Researcher: The site on this glyoxalase-related protein from Rubellimicrobium mixes exposed strand backbone with aromatic rings and arginines. How does a 90-residue minibinder satisfy hydrogen bonds, greasy surfaces and charges all at once?

The target sequence is MIRLTDVGTTMTSHETARSREVLKTEARIWREQCQARGEPVTHGAALEAVARRHGFRDWNAACGLLPERDPAPLASGERVAGTYLGHPFEGVLVAATPLGAGQSRVTVLFDAPVNVTAGSPYAHLRQRVTATLDEDGTSPARTGNGEPHMRLRRA

The starting binder is QLQQFLQQVQQKGLTKKQFYQIVIQFAEQQAQQGNQAYLWRDDNEDYDYEKEKWELKPPKVSIQEVDGRKRIDIDLSRKDGEKILLRIIQ

In silico complex, binder last:
């Protein structure tokens, strides 16, 4: 339920920070709460406190590791690329449906069929695949060597 | 062998896993006999292959002669767009 570092400041589960913009917003809200209870803090102190709450050493470390803004979500019709069962592909995102908790169900149409049984006496071809992906564009299922079944990115 | 395969895939109560086991076994048997076998399918990794029942649609078989060889196409697609095609070239 509760994620790693935000246990003392929220009423619900904590998600790992995704961008500097999110942390800056959190710091502003926390600073307002501190002022409301008679304990004013500076803007810089609020940023440092929020950075440490999310597991960073300090605000500079957070800035070095986080993008300024959350990336735009993938949209239907976009060109995509990645791997499926260890085989590279390029294709089109046919559908993307948010599932909550940062996950999306996607359907990808590969430009060319992928033979997922290379070395087998028959060809087992996949060209249209539906899978659930996390925010990093990876599926939770893994092959025997630890790779996600699907990795997906904008092409 | 084709008629027997078609009876097997039309059994009532098959799960999706059981259905694909039958299809793959037939493709392997064809390859062992020296035929070429190709299985095209859509894939949905979210399906529970052991619990979801296969919704039967009568298979459509077409036979053509291509480049002096007999090409047998067996359309095993679900009614609403999940494409499954088995091709045997004898």
């Amino acid at each position: 339920m509760i994620r790693l570092t935000d246990v003392g400041t929220t009423m619900t589960s904590h998600e790992t920070a995704r961008s500097r913009e999110v942390l800056k917003t959190e710091a502003r809200i926390w600073r307002e709460q501190c002022q409301a209870r008679g304990e004013p803090v500076t803007h810089g102190a609020a940023l440092e406190a929020v950075a440490r709450r999310h597991g960073f050493r300090d605000w500079n470390a957070a800035c070095g590791l986080l993008p300024e803004r959350d990336p735009a979500p993938l949209a239907s019709g976009e060109r995509v690329a990645g791997t499926y069962l260890g085989h590279p592909f390029e294709g089109v995102l046919v559908a993307a449906t948010p599932l909550g908790a940062g996950q999306s169900r996607v359907t990808v149409l590969f430009d060319a069929p992928v033979n997922v049984t290379a070395g087998s006496p028959y060809a087992h071809l996949r060209q249209r695949v539906t899978a659930t992906l996390d925010e990093d564009g990876t599926s939770p299922a893994r092959t025997g060597n630890g790779e996600p079944h699907m990795r997906l990115r904008r092409a | 062998q084709l008629q027997q395969f078609l009876q097997q895939v039309q059994q009532k109560g098959l799960t999706k896993k059981q259905f694909y086991q039958i299809v793959i076994q037939f493709a392997e048997q064809q390859a062992q006999q020296g035929n070429q076998a190709y299985l095209w399918r859509d894939d949905n990794e979210d399906y529970d292959y052991e619990k979801e029942k296969w919704e039967l649609k009568p298979p459509k078989v077409s036979i053509q002669e291509v480049d002096g060889r007999k090409r047998i196409d067996i359309d095993l697609s679900r009614k609403d767009g999940e494409k499954i095609l088995l091709r045997i070239i004898q």

Modeller: It starts by pairing its first strand with the target's backbone from A123 to T130. Its second helix covers target P121 and Y122, and the loop after the strand reaches Y84, R105, T132 and H149. All structures and binding effects here are predictions, not experimental findings.

Researcher: Does binding rise after R41D in the binder?

Modeller: Yes, it is predicted to rise sharply. In the binder's strand, R41 puts a positive charge beside target R126. Aspartate keeps the backbone pairing with target L125, forms a salt bridge with R126 and hydrogen-bonds to H124. Turning repulsion into attraction probably explains the gain, and this mutant becomes the current lead.

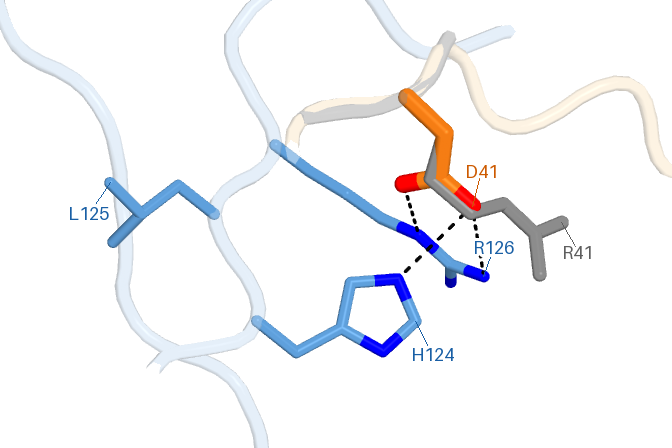
R41D is shown with target H124, L125 and R126, with the old side chain gray, the new one orange and target residues blue. Throughout, dashed lines are the polar contacts of just the one model drawn; the text counts only contacts that most of the models share.

Researcher: How would you characterise the impact of A37G on the bound state?

Modeller: It is greatly destabilised in the prediction. Binder A37 pairs with the backbone of target A123, but with glycine no reliable pose emerges. Glycine's flexibility may loosen this end of the strand.

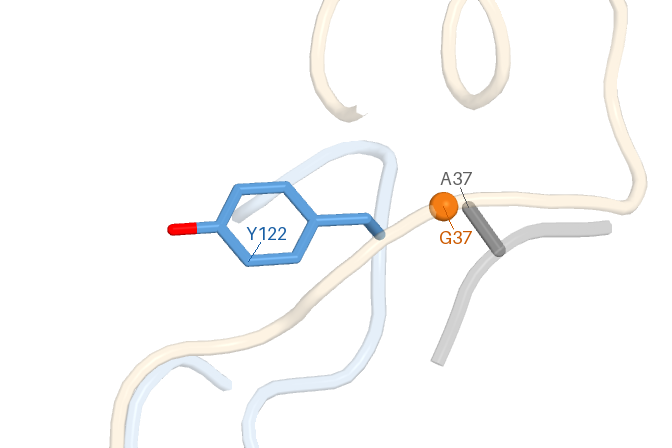
A37G is laid onto the earlier design's pose, beside target Y122.

Researcher: Would D41F be preferred over the current lead?

Modeller: No, the lead is expected to bind far better. The mutant's placement is uncertain, but a bulky, uncharged ring cannot reproduce aspartate's salt bridge with target R126 or its hydrogen bond to H124.

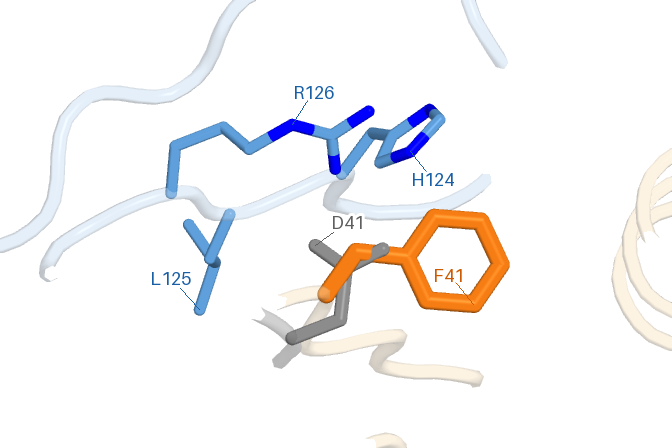
D41F is shown with target H124, L125 and R126.

Researcher: Does binding rise after A37M?

Modeller: No, predicted binding falls. Methionine keeps the backbone bond to target A123 and reaches Y122, while binder E28 loses touch with that ring. The longer side chain may crowd the helix's packing.

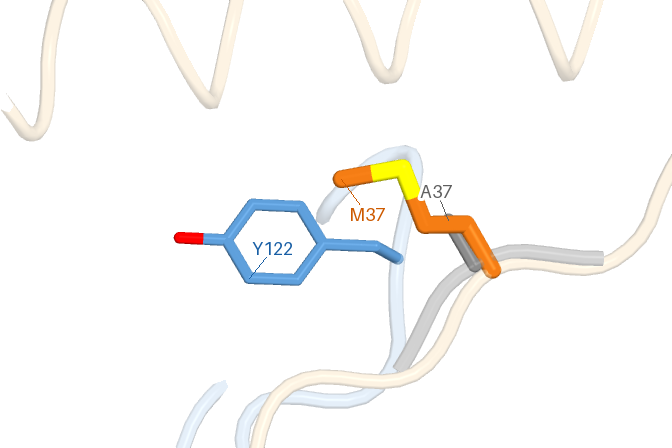
A37M is shown beside target Y122.

Researcher: What does D41V do to the bound state?

Modeller: It destabilises the modelled complex. Valine still pairs with target L125 and touches R126, but the salt bridge and the hydrogen bond to H124 disappear. Although valine suits strands, that apparently cannot make up for the missing carboxylate.

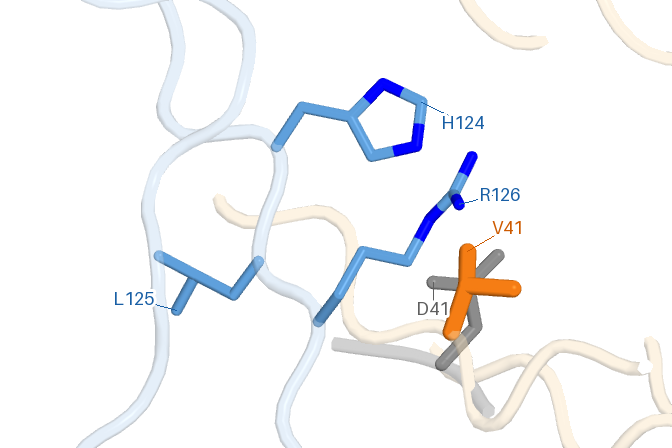
D41V is shown with target H124, L125 and R126.

Researcher: Would L39I be preferred over the current lead?

Modeller: Yes, it is predicted to bind better and becomes the current lead. Both residues rest against target Y122 and H124 and pair with A123 and L125, so the contacts do not explain the gain. Isoleucine branches close to the backbone, which may steady the binder's strand.

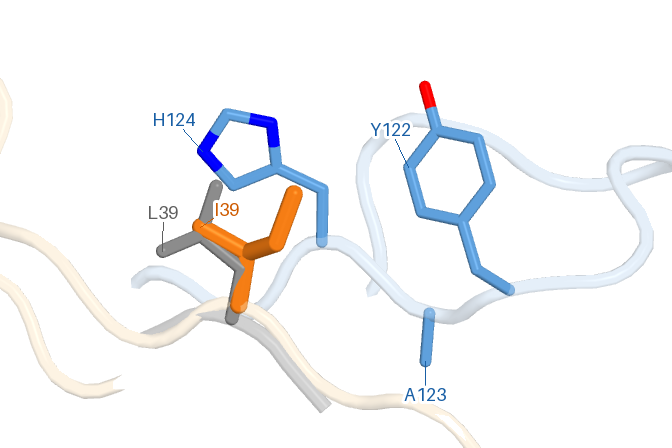
L39I is shown with target Y122, A123 and H124.

Researcher: Determine whether binding rises after I39H.

Modeller: No, computed binding falls steeply. Histidine keeps isoleucine's target partners, while the salt bridge to target R105 passes from binder E45 to D46. Neither observation clearly accounts for the drop. A polar ring may fit poorly against target Y122 and H124.

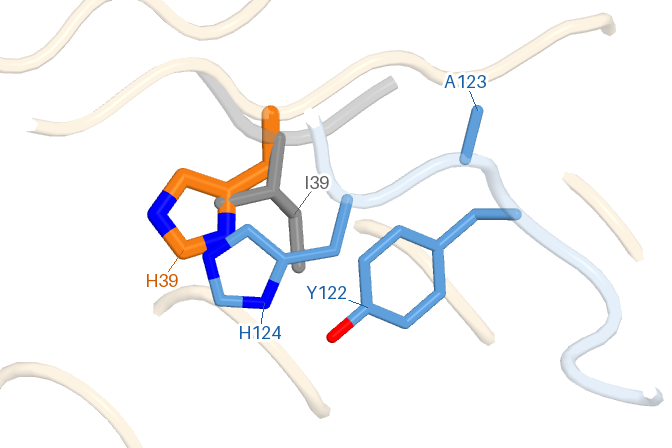
I39H is shown with target Y122, A123 and H124.

Researcher: How does W40F/D41E affect the bound state?

Modeller: It is essentially unaltered in the prediction, so the lead stays. On the binder's strand, phenylalanine retains tryptophan's contact with target L125 but loses P113. Glutamate preserves the salt bridge to target R126 and the hydrogen bond to H124, although binder D43 lets go of R126. A longer acid seems acceptable, but the two substitutions could offset each other.

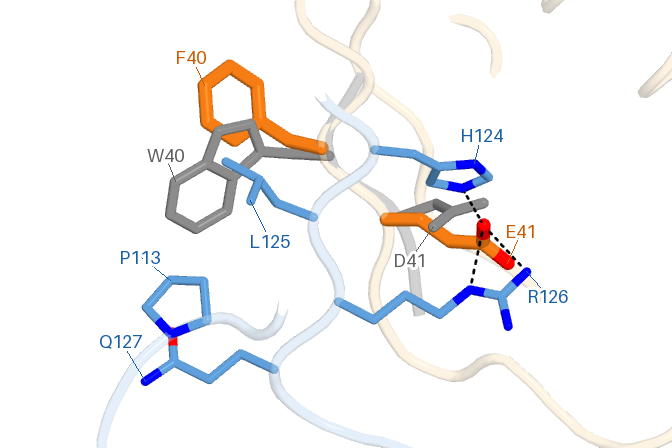
W40F/D41E is shown with target P113, H124, L125, R126 and Q127.

Researcher: Would A31N engage the target better than the current lead?

Modeller: No, the prediction favors the lead. In the binder's helix, A31 sits against target P121. Asparagine adds a hydrogen bond to that proline's backbone and touches Y122. Those gains may not repay the cost of shedding water from an amide, or asparagine's poorer fit to a helix.

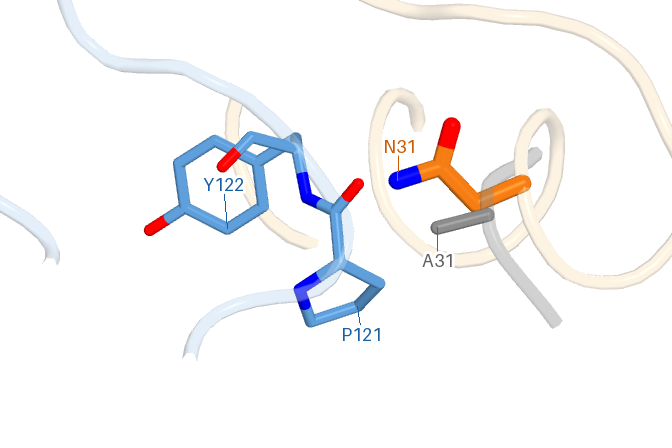
A31N is shown with target P121 and Y122.

Researcher: Does binding rise after A27G/A37S?

Modeller: No, it is predicted to fall substantially. Losing the methyl at binder position 27 nearly removes its contact with target Y122, while serine keeps the backbone bond to A123. Glycine may also weaken the helix, but the substitutions' effects cannot be separated.

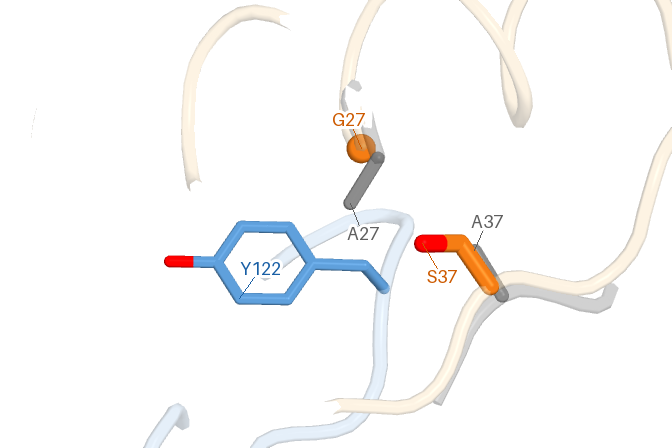
A27G/A37S is shown beside target Y122.

Researcher: How would you characterise the impact of D41R?

Modeller: The modelled bound state is strongly destabilised. Restoring the starting arginine removes the salt bridge and again places positive charge next to target R126. Backbone pairing with L125 survives, which points to the side chain as the cause.

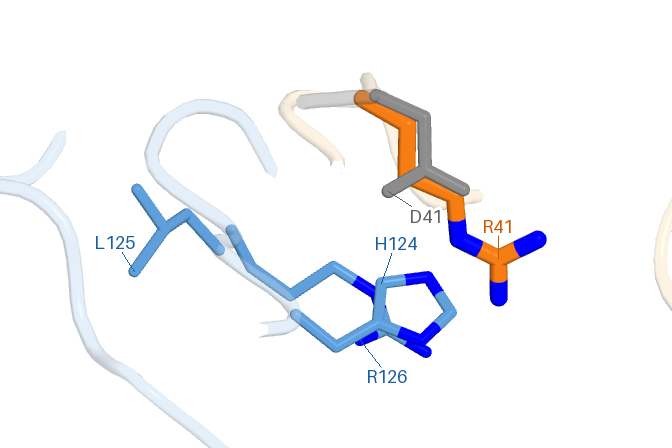
D41R is shown with target H124, L125 and R126.

Researcher: Would W40M/D43Y be preferred over the current lead?

Modeller: Yes, it is expected to bind better, and both substitutions carry forward. Methionine keeps contact with target L125 but not P113. Further along the strand, tyrosine lies against target R126 and retains backbone pairing with R128 and T130, giving up aspartate's salt bridge to R126 and hydrogen bond to Y84. Binder E45 now hydrogen-bonds to Y84, and binder Y20 touches H124. An aromatic face can pack well against arginine, but neither substitution can be credited alone.

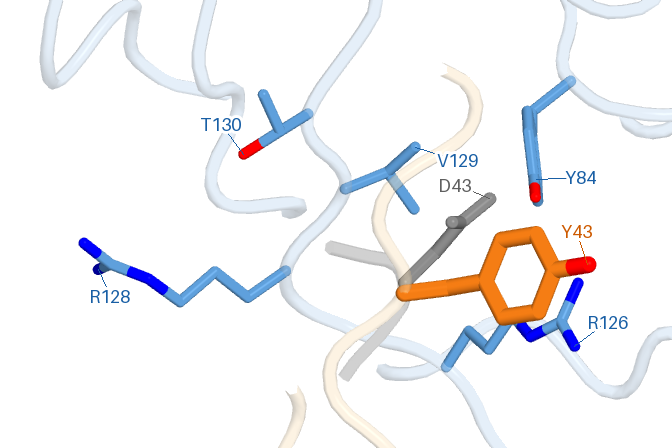
D43Y is shown with target Y84, R126, R128, V129 and T130.

Researcher: Does binding rise after A27R/E45I?

Modeller: No, predicted binding drops sharply, and the complex cannot be placed with confidence. Arginine may be too large for alanine's spot against target Y122. In the binder's loop, isoleucine cannot make glutamate's hydrogen bonds to target Y84 and H149. Either change could be responsible.

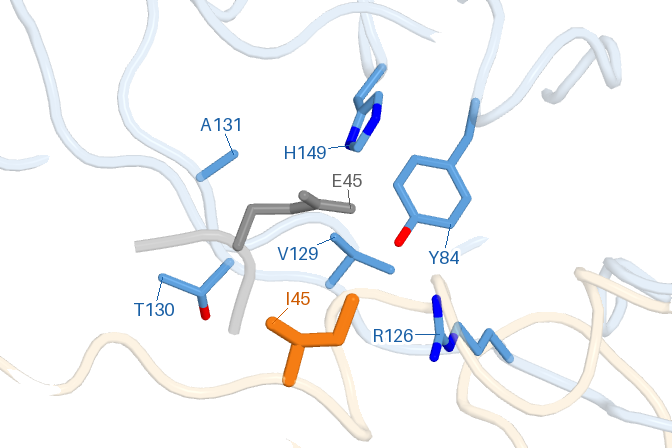
E45I is laid onto the earlier design's pose, with target Y84, R126, V129, T130, A131 and H149.

Researcher: What does D41R do to the bound state of this newer lead?

Modeller: It greatly destabilises it in the prediction. Arginine does hydrogen-bond to target H124 here, yet like charges still replace the salt bridge with R126. That suggests charge matters more than this hydrogen bond.

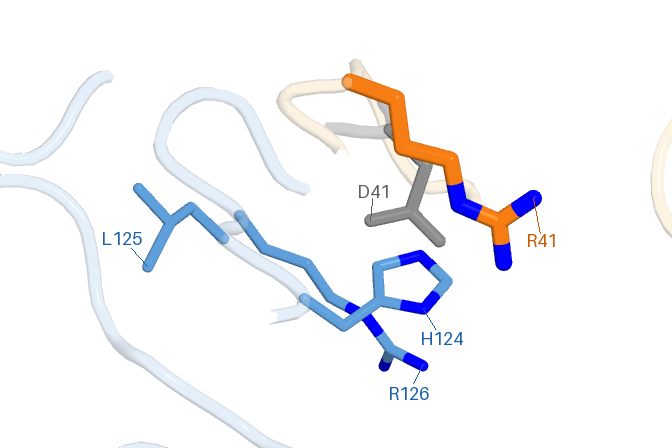
D41R in the newer lead is shown with target H124, L125 and R126.

Researcher: Would D42G/E45Y be preferred over the current lead?

Modeller: No, the lead is predicted to bind much better. Glycine all but abandons aspartate's contact with target R128 and may loosen the strand. Tyrosine keeps the hydrogen bond to target Y84 and touches V129, but loses the bond to H149. Binder D46 also loses its hold on target A131 and the T132 backbone. How the cost divides between the substitutions is unclear.

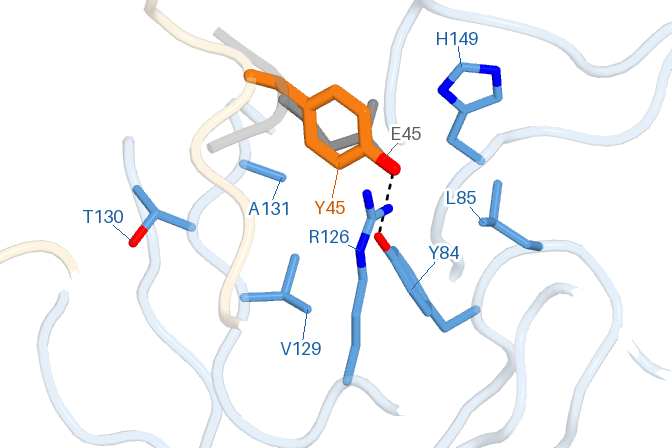
E45Y is shown with target Y84, L85, R126, V129, T130, A131 and H149.

Researcher: Does binding rise after I39Y?

Modeller: No, computed binding falls a long way. Tyrosine keeps the backbone pairing and touches target H124, but loses isoleucine's packing against Y122. Together with the histidine result, this suggests rings fit this position poorly.

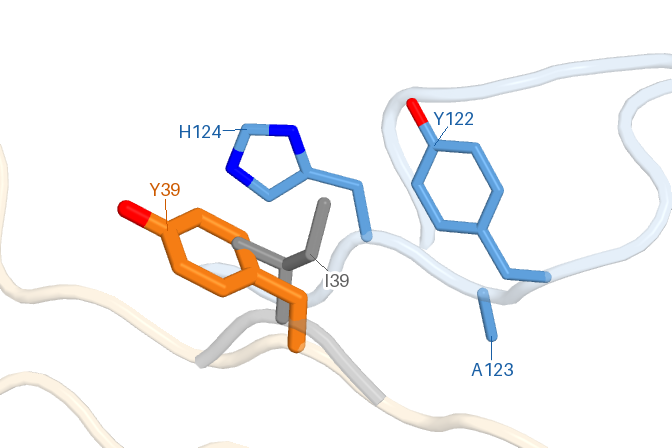
I39Y is shown with target Y122, A123 and H124.

Researcher: How would you characterise the impact of E28Q?

Modeller: The predicted bound state is about the same, and the lead is kept. Glutamate and glutamine both reach from the binder's helix to lie against target Y122, so the charge here appears dispensable.

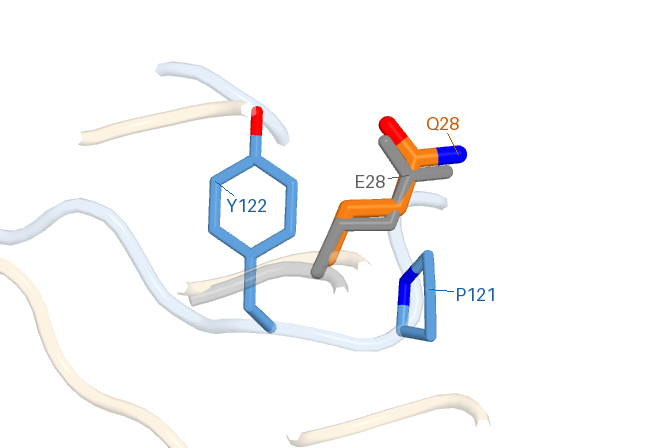
E28Q is shown with target P121 and Y122.

Researcher: Would D41L/D46F be preferred over the current lead?

Modeller: No, the lead is expected to bind far better. Leucine loses the salt bridge with target R126 and the hydrogen bond to H124. In the loop, phenylalanine swaps a salt bridge with target R105 and hydrogen bonds to T132 for simple packing. Removing acids beside arginines is a plausible cause, though the share due to D46F is unknown.

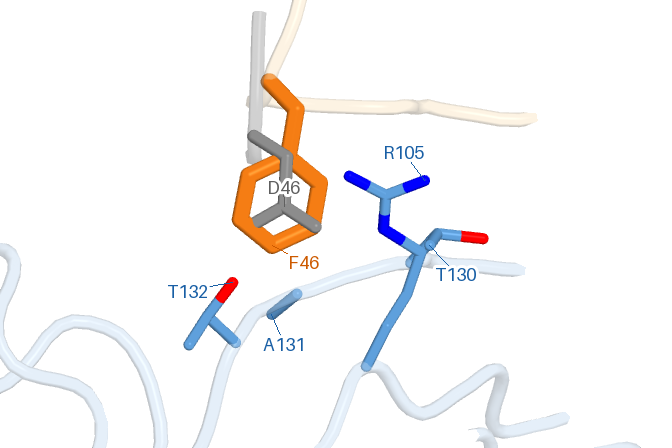
D46F is shown with target R105, T130, A131 and T132.

Researcher: Which design comes out best overall?

Modeller: The one carrying L39I/W40M/R41D/D43Y. It is predicted to bind far better than the start, with a confidently modelled interface.

Its sequence is QLQQFLQQVQQKGLTKKQFYQIVIQFAEQQAQQGNQAYIMDDYNEDYDYEKEKWELKPPKVSIQEVDGRKRIDIDLSRKDGEKILLRIIQ

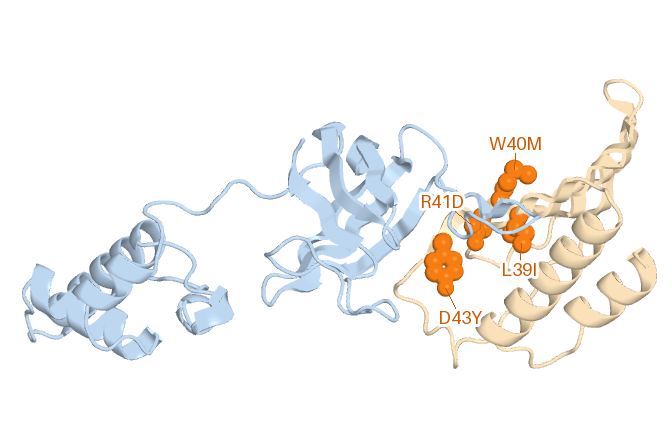
The final complex is shown with the target pale blue, the binder pale orange and side chains that differ from the start as orange spheres.

Researcher: What does this target want from a binder?

Modeller: The predictions favor a strand, spanning binder positions 37 to 45, that pairs with the target's backbone from A123 to T130. The clearest preference is an acid at 41, facing target R126 and H124. Position 39 favors aliphatic isoleucine against target Y122 and H124. Methionine at 40, on target L125, and tyrosine at 43, on R126, are favored as a pair.

Around target P121 and Y122, the predictions favor keeping alanine at binder positions 31 and 37, and probably 27, while 28 accepts glutamate or glutamine. Binder E45 and D46 seem worth keeping for their polar bonds to target Y84, H149, R105 and T132, though they change only alongside other substitutions.

The predictions argue against positive or hydrophobic side chains at binder position 41, rings at 39, and glycine in the contacting strand or helix.